Antibody Fv variants against an MH1 domain-containing protein from Reduviidae

Target, MH1 domain-containing protein (Reduviidae): MLMFRSRRNTLVKRLWKARLGGSDEEGREVRKWLLRRLAEDQLDILVTAIESRGGGSADCLLIEPVEECTSPELLCCQIWRWPDLESIKQLKKLPMCKSGVGSTCCNPYHWSRLCLPGMYTLNRLFYLLIF

Starting design, an antibody Fv with each chain numbered sequentially: VH: DVQLQESGPSLVKPSQTLSLTCSVTGDSVDDNFWSWIRKFPGNRLEYMGFVDYDGDTFYNPSLKSRISITRDTSKNQYYLDLNSVTTEDTATYYCANSLFEYWGQGTLVTVSA VL: DIVLTQSPATLSVTPGNSVSLSCRASQSIRRDLHWYQQKSHESPRLLIKYASNLESGIPSRFSGSGSGTDFTLSINSVETEDFGMYFCQQDYDDNDTFGGGTKLEIK

Folding the sequences together gives this model.
């Protein structure tokens, strides 16, 4: 008889601890939903990426979009990197990401954040000064 | 700050059920993993199990047939029930959170006739 | 089950000297090894997370090292407040386990 050891709950505990922001009840339920859908190997990819701040595994993490979460890559980036992220337009996929065309990687360290607010602030000040 | 406090009887007779309560302040029982740990005479620590933020549990296989960990989110408490105790269950019982950053003060439970 | 073996069981030291405490795992646990101090009549206190990460508020004379199966807690220049029990604990799998402890006492 073989006894198989599970690491699932250990990985979920670490991801839950590492989450940023999200005090509202809706966001809390969506984060729980995400963690329940991931297999142990997917959880391990996330923990490795987050705890190494991208220095660990370069593995892609593919999560199928569903009606409840149409942009899981945005959700993962919000939970573990940028809680104030508003749109996938603020993200750019990094060249290291080997996910295929039409596939969306949910490893937060396969994305970079575009610096848009500073440019809008400068343009807004210029506009106000002319008018 | 997170604070945990164990409560329950200090004396339990053999074959009875040991029942303990952990009261949590400064965090929600619904937002974390919550564990029970015990320390035997002679300073050996034993991990007993946890209840998670969904109410799901893990139990140490050595205790699995005798242990139950439950929670009441409205009271912000979680509980330990250990069935069919013997004198070998005499220990100081601790509640603690994930990664054991916050511990209760511990409660000594003696199992004696 | 993953067994953690701590050695020595008791370590006597004169304050000011440095010591090392050993914890060995029965299988690789990567870096998922944590160290705790417990003084008489107190609850355990987390010192080191993930083999080497010093917990906030813990003096820098404490350090941890190792990976896989062999782990060490080091105390540089032991102070009188450091005497007590030291435990290692793993959370590599869901069934966390503790080592048997090392008692650090005054020589």
């Amino acid at each position: 008889m073989l006894m198989f050891r599970s690491r699932r709950n250990t990985l979920v505990k670490r991801l839950w601890k590492a989450r940023l922001g999200g005090s509202d009840e809706e966001g809390r339920e969506v984060r729980k939903w995400l963690l329940r859908r991931l297999a142990e190997d997917q959880l391990d990819i996330l923990v490795t990426a987050i705890e190494s701040r991208g220095g660990g595994s370069a593995d892609c993490l593919l999560i199928e979009p569903v009606e409840e979460c149409t942009s899981p890559e945005l959700l993962c980036c919000q939970i573990w990197r940028w809680p104030d992220l508003e749109s996938i337009k603020q993200l750019k996929k990094l060249p290291m990401c080997k996910s295929g065309v039409g596939s969306t990687c949910c490893n937060p360290y396969h994305w970079s954040r575009l610096c848009l607010p500073g440019m809008y602030t400068l343009n807004r000040l210029f506009y106000l000064l002319i008018f | 700050d997170v604070q945990l406090q164990e409560s329950g009887p200090s004396l339990v007779k053999p074959s009875q059920t040991l029942s303990l309560t952990c009261s949590v302040t400064g965090d929600s029982v619904d937002d974390n993993f919550w564990s029970w740990i015990r320390k035997f005479p002679g300073n050996r620590l034993e991990y007993m199990g946890f209840v998670d933020y969904d109410g799901d549990t893990f139990y140490n296989p050595s205790l699995k047939s005798r242990i139950s960990i439950t929670r009441d989110t409205s009271k912000n408490q979680y509980y330990l029930d250990l069935n069919s105790v013997t004198t070998e269950d005499t220990a100081t019982y601790y509640c603690a959170n994930s990664l054991f950053e916050y511990w209760g003060q511990g409660t000594l439970v003696t199992v004696s006739a | 089950d993953i067994v953690l073996t701590q050695s020595p069981a008791t370590l006597s030291v004169t304050p000011g000297n440095s010591v090392s405490l050993s914890c060995r795992a029965s299988q690789s646990i990567r870096r998922d090894l944590h160290w705790y101090q417990q003084k008489s009549h107190e609850s355990p206190r987390l010192l080191i997370k993930y083999a080497s990460n010093l917990e906030s508020g813990i003096p820098s004379r404490f350090s941890g090292s190792g990976s896989g199966t062999d782990f060490t807690l080091s105390i540089n220049s032991v102070e009188t407040e450091d005497f007590g029990m030291y435990f290692c604990q793993q959370d590599y799998d869901d069934n966390d386990t503790f080592g048997g402890g090392t008692k650090l006492e005054i020589k």

Every structure and every binding outcome described here is a computer prediction, and none has been measured.

1. What happens when heavy S98, in CDR-H3, loses its hydroxyl through the substitution S98->A? Predicted affinity stays essentially level, so the working design is still the starting one. Serine packs against target K13, and alanine does the same. Nearby, heavy D31 gains a salt bridge with target R19 but no longer packs on R28, while heavy D30 gives up its salt bridge with K32. The serine hydroxyl has no recorded hydrogen bond to the target, which probably explains why its loss costs so little.

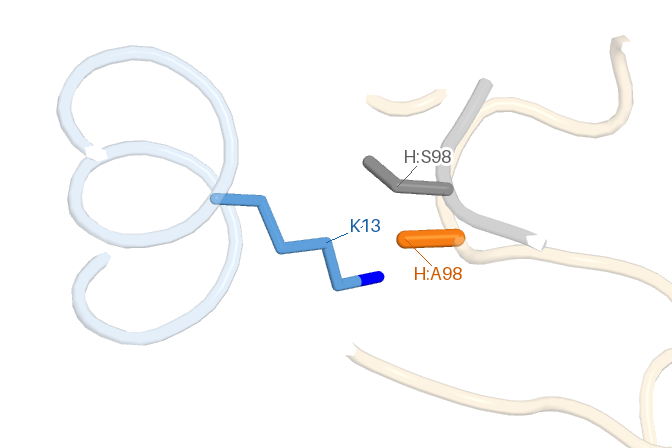
Heavy S98->A beside target K13, with the old side chain gray, the new one orange and the target residue blue. Throughout, dashed lines are the polar contacts of just the one model drawn; the text follows the consensus of the predictions, so the two can differ.

2. Can light D94, in CDR-L3, be lengthened while keeping its negative charge, as in D94->E? This variant is predicted to diminish binding severely, and the working design keeps its aspartate. D94 is a busy residue: its backbone pairs with that of target S6, it packs on S6, R7 and N9, and its side chain hydrogen-bonds to N9 and T10, including their backbones. With glutamate, the model no longer settles on a reliable binding mode, so no replacement contacts can be read. Because the charge is unchanged, the extra length is the likely problem.

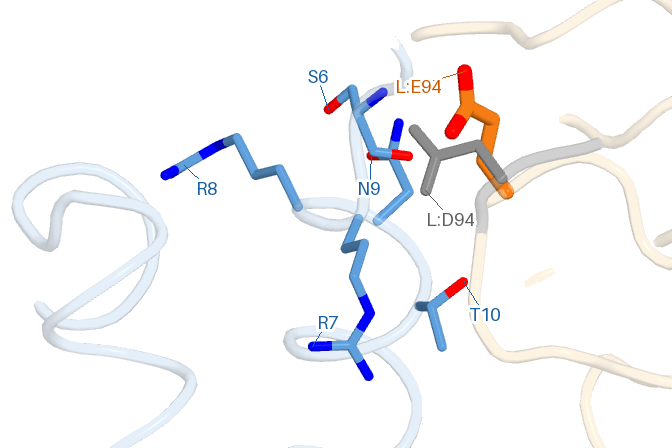
Light D94->E laid onto the earlier design's pose, near target S6, R7, R8, N9 and T10.

3. What if two polar contact residues turn hydrophobic together, heavy Y53->M in CDR-H2 and light D94->I in CDR-L3? The pair is computed to be strongly unfavorable and is not carried forward. Heavy Y53 packs on target V12, W16 and K32, and its backbone hydrogen-bonds to K32; light D94 holds the S6 to T10 stretch as before. Neither new side chain can be placed with confidence. Isoleucine cannot form aspartate's side-chain hydrogen bonds, a plausible cause, but the share owed to methionine is unknown.

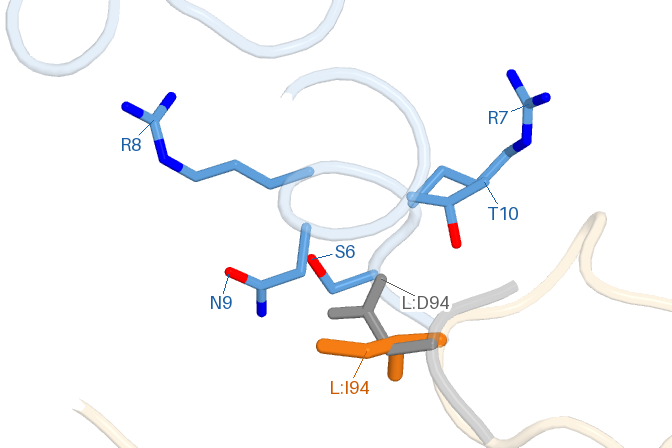
Light D94->I laid onto the earlier design's pose, near target S6, R7, R8, N9 and T10.

4. How does the design respond to heavy D30->R/heavy D54->Y/light D94->N, which touches CDR-H1, CDR-H2 and CDR-L3? Predicted affinity falls sharply, and the working design stays as it was. Heavy D30 forms salt bridges with target R28 and K32, heavy D54 forms one with R36, and light D94 makes its hydrogen bonds to N9 and T10. The variant's binding mode is too uncertain to show what replaces them. All three substitutions remove a negative charge facing a target rich in arginine and lysine, and R30 adds a positive one, so charge is a reasonable suspect. The three effects are not separated.

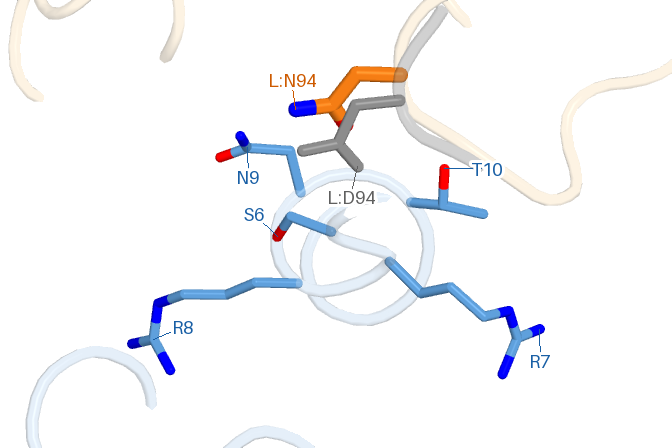
Light D94->N laid onto the earlier design's pose, near target S6, R7, R8, N9 and T10.

5. Does it matter if heavy F100, in CDR-H3, is trimmed to a smaller hydrophobic residue, F100->L? It is predicted to boost binding, and L100 joins the working design. Yet neither phenylalanine nor leucine has a lasting contact with the target. The one recorded gain is a salt bridge between heavy D31 and target R19, and the same gain accompanied S98->A without any benefit. The contacts therefore leave this improvement unexplained.

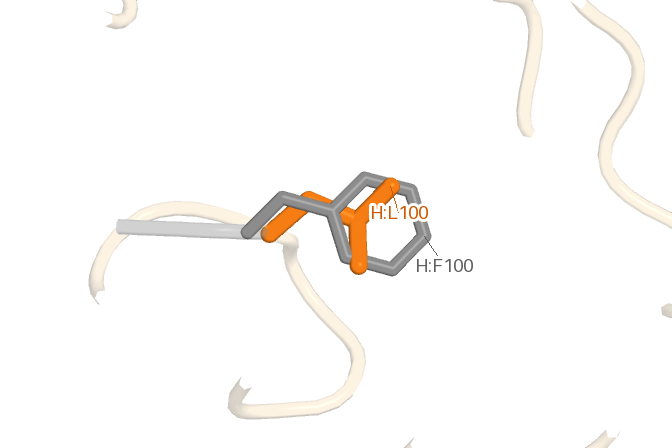
Heavy F100->L, with no target residue close enough to be drawn.

6. Would branched aliphatic side chains serve in the heavy chain at F33 of CDR-H1 and S98 of CDR-H3, as F33->I/S98->I? This variant is expected to hurt binding badly, and both original residues remain. F33 packs on target N9, V12 and K13, while S98 packs on K13. No dependable arrangement is predicted for either isoleucine. The substitutions remove an aromatic ring at one position and add bulk at the other; either could be to blame, and the result does not say which.

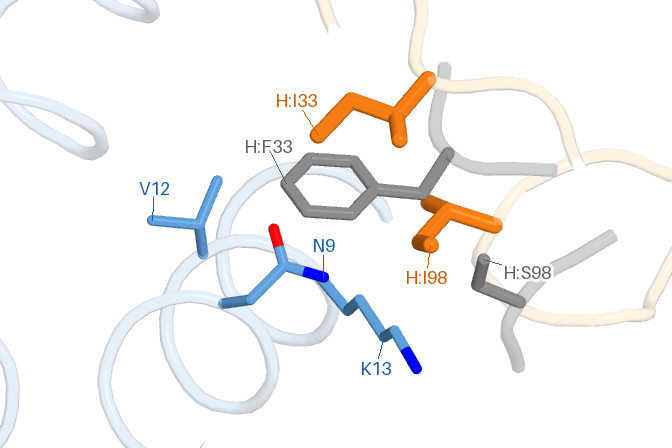
Heavy F33->I/S98->I near target N9, V12 and K13.

7. What do a very large residue in CDR-H3 and a new acid in CDR-L3 do together, in heavy S98->W/light N95->D? Predicted binding drops steeply, leaving the working design unchanged. Heavy S98 packs on target K13, and light N95 packs on target R5. The variant yields no trustworthy pose, so its new contacts remain unknown. An acid near R5 should suit the charge there, which makes tryptophan's bulk the likelier culprit, though only a tentative one.

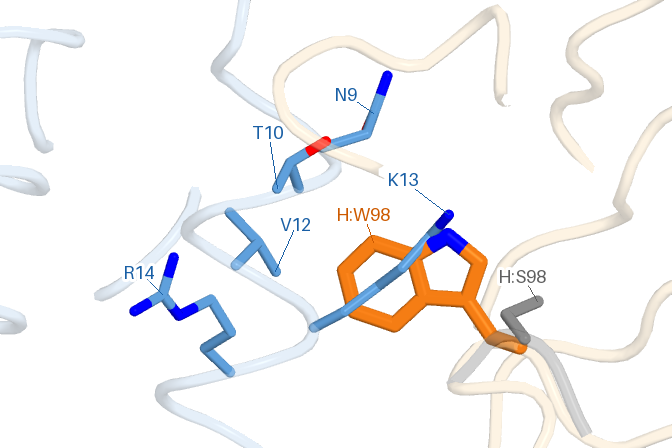
Heavy S98->W laid onto the earlier design's pose, near target N9, T10, V12, K13 and R14.

8. Can two side chains be pared back at once, heavy Y53->F in CDR-H2 and light D94->A in CDR-L3? The combination is computed to be highly unfavorable and is dropped. Heavy Y53 packs on target V12, W16 and K32, with a backbone hydrogen bond to K32; light D94 packs on N9 and hydrogen-bonds to N9 and to the T10 backbone. How the variant would sit on the target is unclear. Phenylalanine keeps the aromatic ring, whereas alanine loses every side-chain hydrogen bond, so A94 looks the more probable cause.

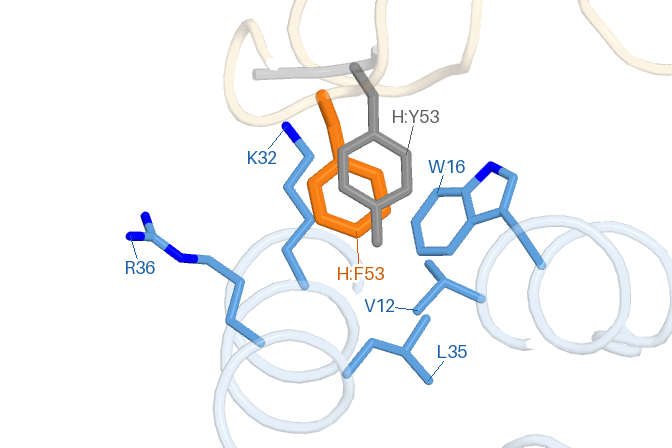
Heavy Y53->F near target V12, W16, K32, L35 and R36.

9. What follows from remodelling the CDR3 loops of both chains with heavy L99->E/light N95->L/light D96->Y? Binding is predicted to improve, and all three substitutions enter the working design. E99 packs on target K17 as leucine did, and L95 still packs on R5. Y96 gains a hydrogen bond to K13, where D96 had no steady contact. Elsewhere, light D91 gains a salt bridge with K13 and heavy D54 one with K32. Heavy D30 moves its backbone hydrogen bond from K32 to R28, while heavy D31 stops packing on R28 and heavy F33 on N9. The new polar contacts to lysines may well help, but credit cannot be divided among the three.

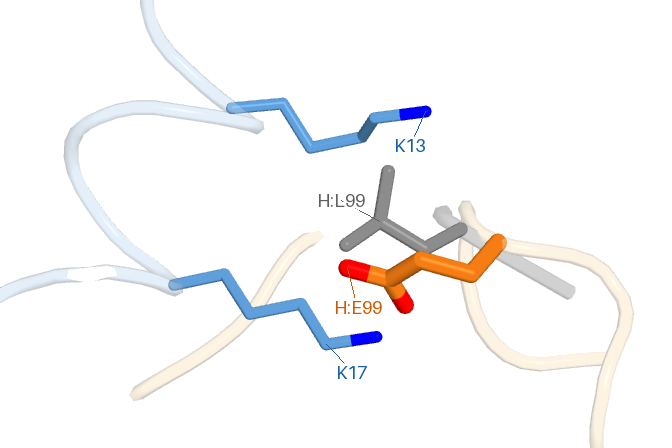
Heavy L99->E near target K13 and K17.

10. How much change can the light chain absorb in D32->I/L95->R/Y96->F, the first in CDR-L1 and the others in CDR-L3? Predicted affinity falls heavily, and the working design keeps all three residues. D32 forms salt bridges with target R7 and R14, but I32 has no steady contact. R95 loses the packing on R5, and F96 trades the hydrogen bond to K13 for packing on T10. The whole pose shifts, and salt bridges from heavy E101 to K17 and from light D1 to R5 disappear. An uncharged isoleucine cannot pair with arginines, which probably contributes, alongside whatever the other two do.

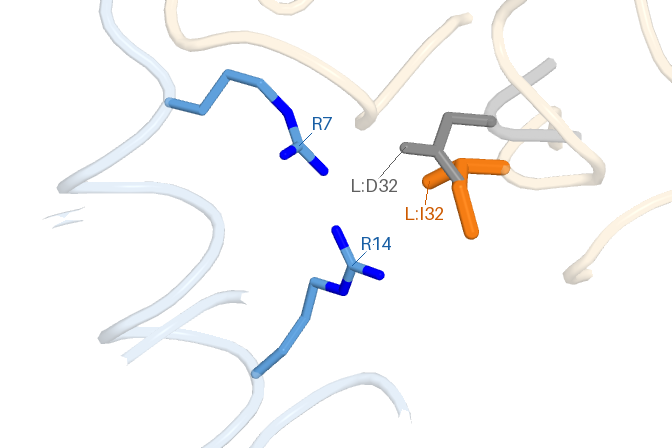
Light D32->I near target R7 and R14.

11. Does a larger, greasier residue at heavy S28, in CDR-H1, make a difference, as S28->L? Next to none is predicted, and serine stays in the working design. Neither residue has a lasting contact with the target, and no other contact is recorded as changing. The likely lesson is simple: a side chain that does not reach the target has little to offer it directly.

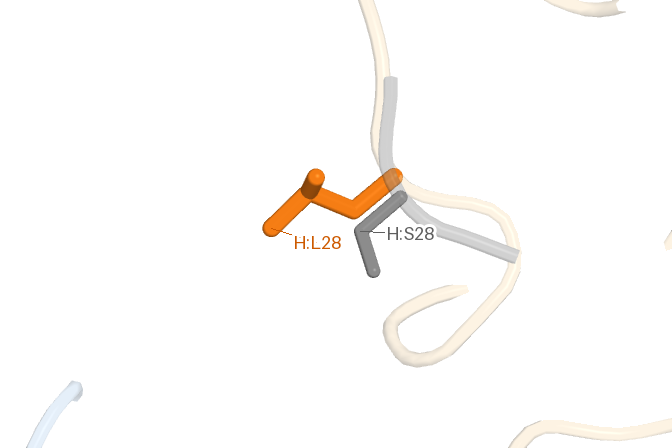
Heavy S28->L, with no target residue close enough to be drawn.

12. What if the heavy chain loses a ring in CDR-H1 and a charge in CDR-H2, through F33->S/D54->N? This is expected to hurt binding greatly, so neither is kept. S33 still packs on target K13, as F33 did. D54 packs on K32 and forms salt bridges with K32 and R36; N54 manages only a hydrogen bond to R36. Light D91 also loses its salt bridge with K13 and its backbone hydrogen bond to T10, and light D1 loses its salt bridge with R5. Small gains by heavy F50, on K13, and light D94, with T10, do not make up for this. Asparagine's missing charge is a likely factor, but the smaller S33 may matter too.

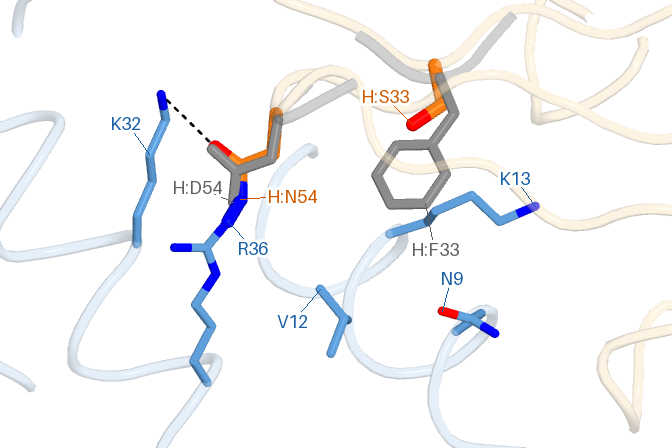
Heavy F33->S/D54->N near target N9, V12, K13, K32 and R36.

13. Can CDR-H3 take a longer polar residue while CDR-L1 gives up an acid, in heavy S98->Q/light D32->V? Predicted binding is severely diminished, and the working design does not move. Heavy S98 packs on target K13, and light D32 forms salt bridges with R7 and R14. The model offers no firm placement for Q98 or V32. Valine has no charge to offer two arginines, a probable part of the loss; glutamine's part is not isolated.

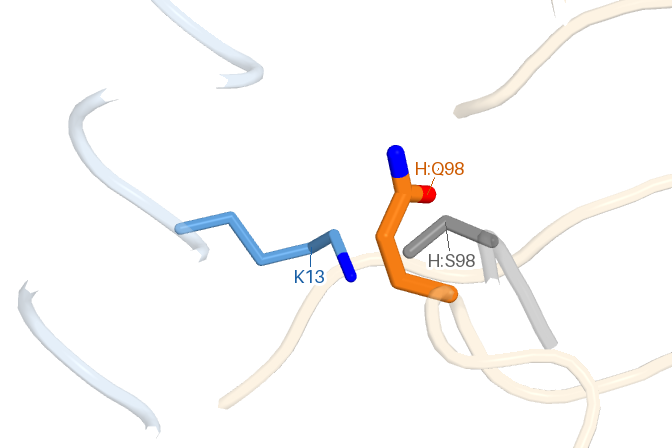
Heavy S98->Q beside target K13.

14. What does the heavy chain gain or lose with an added acid in CDR-H1 and a missing hydroxyl in CDR-H2, as N32->D/Y53->F? The variant is computed to be favorable, and both substitutions are carried forward. N32 had no steady contact, whereas D32 packs on target K17 and forms a salt bridge with it. F53 keeps Y53's packing on V12, W16 and K32, adds L35, and has a backbone hydrogen bond to K32. In exchange, E99 stops packing on K17 and E101 loses its salt bridge there. An acid facing a lysine is a sensible match, although F53 may share the credit.

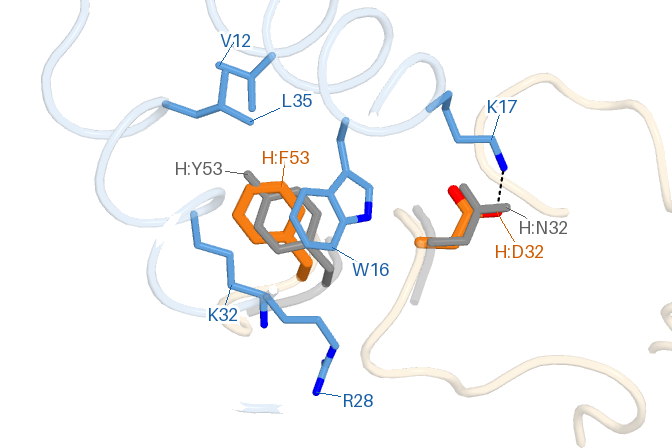
Heavy N32->D/Y53->F near target V12, W16, K17, R28, K32 and L35.

15. Can two light-chain acids become their neutral amide relatives, D32->Q in CDR-L1 and D93->N in CDR-L3? Predicted affinity plunges, and both aspartates stay. D32 holds target R7 and R14 through salt bridges, while D93 packs on R5. No convincing pose emerges for the variant. Both substitutions remove negative charge near arginines, which likely matters, but their separate costs are not known.

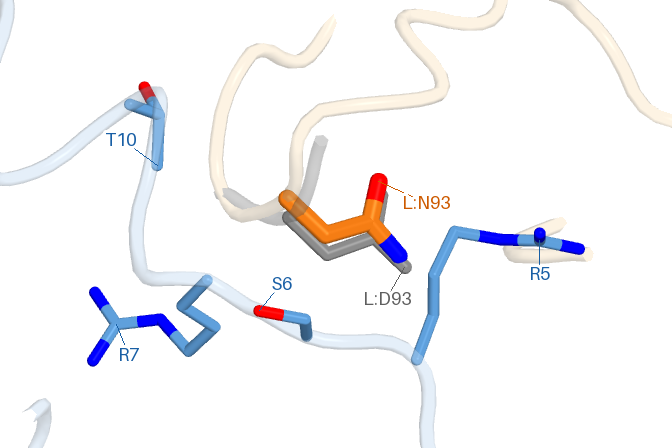
Light D93->N laid onto the earlier design's pose, near target R5, S6, R7 and T10.

16. And if three acids give way to large or hydrophobic residues, in heavy D32->W/light D93->Y/light D94->L? The set is predicted to weaken binding drastically, and the working design stands. Heavy D32 has its salt bridge with target K17, light D93 packs on R5, and light D94 bonds with S6, N9 and T10. None of the replacements can be positioned reliably. Losing three negative charges against a basic surface is a fair explanation, with no way to rank the three.

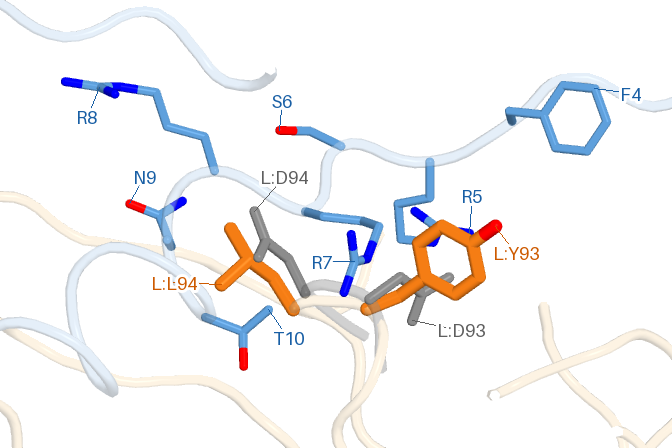
Light D93->Y/D94->L laid onto the earlier design's pose, near target F4, R5, S6, R7, R8, N9 and T10.

The best design overall is the one carrying heavy N32->D/Y53->F/L99->E/F100->L and light N95->L/D96->Y. It is predicted to bind far better than the starting design, though its modelled interface is only moderately certain.

Final design: VH: DVQLQESGPSLVKPSQTLSLTCSVTGDSVDDDFWSWIRKFPGNRLEYMGFVDFDGDTFYNPSLKSRISITRDTSKNQYYLDLNSVTTEDTATYYCANSELEYWGQGTLVTVSA VL: DIVLTQSPATLSVTPGNSVSLSCRASQSIRRDLHWYQQKSHESPRLLIKYASNLESGIPSRFSGSGSGTDFTLSINSVETEDFGMYFCQQDYDDLYTFGGGTKLEIK

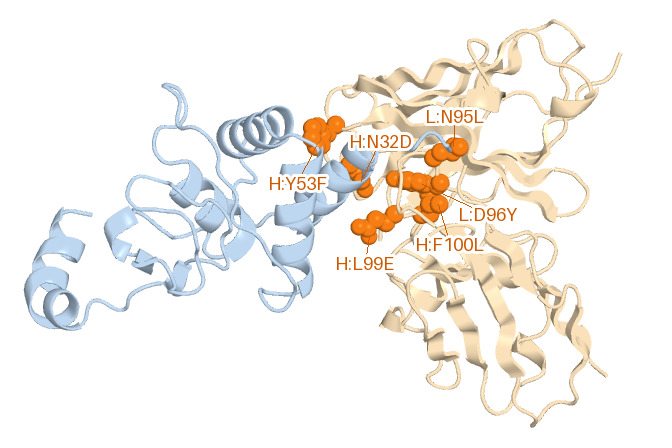
The whole final complex, with the target pale blue, the binder pale orange and the side chains that differ from the start as orange spheres.

What does this target want from a binder? Above all, the predictions favor well-placed acids against its many arginines and lysines. Light D94 is the clearest case: glutamate alone is badly predicted, and isoleucine, asparagine, alanine and leucine all fail in combinations, so both aspartate's charge and its short length seem to matter. Light D32, facing R7 and R14, also looks worth keeping, as do light D93 near R5 and heavy D30 and D54 near R28, K32 and R36, though their replacements were only tried alongside other changes. Heavy D32 offers K17 a partner.

Between the charges, the predictions favor aromatic residues at heavy 33 and 53. Phenylalanine works at 53, against V12, W16, K32 and L35, while isoleucine and serine at 33 appear only in failing combinations. Heavy 98 should stay small: alanine is neutral, and the larger isoleucine, tryptophan and glutamine all occur in poor variants. Leucine at light 95 and tyrosine at light 96 belong to a favorable set, the latter reaching K13.

The things to avoid are neutral or positive replacements for the contacting acids, and bulk at heavy 98. Residues that do not reach the target are harder to judge: heavy S28->L changes almost nothing, while heavy F100->L helps for reasons the contacts do not reveal.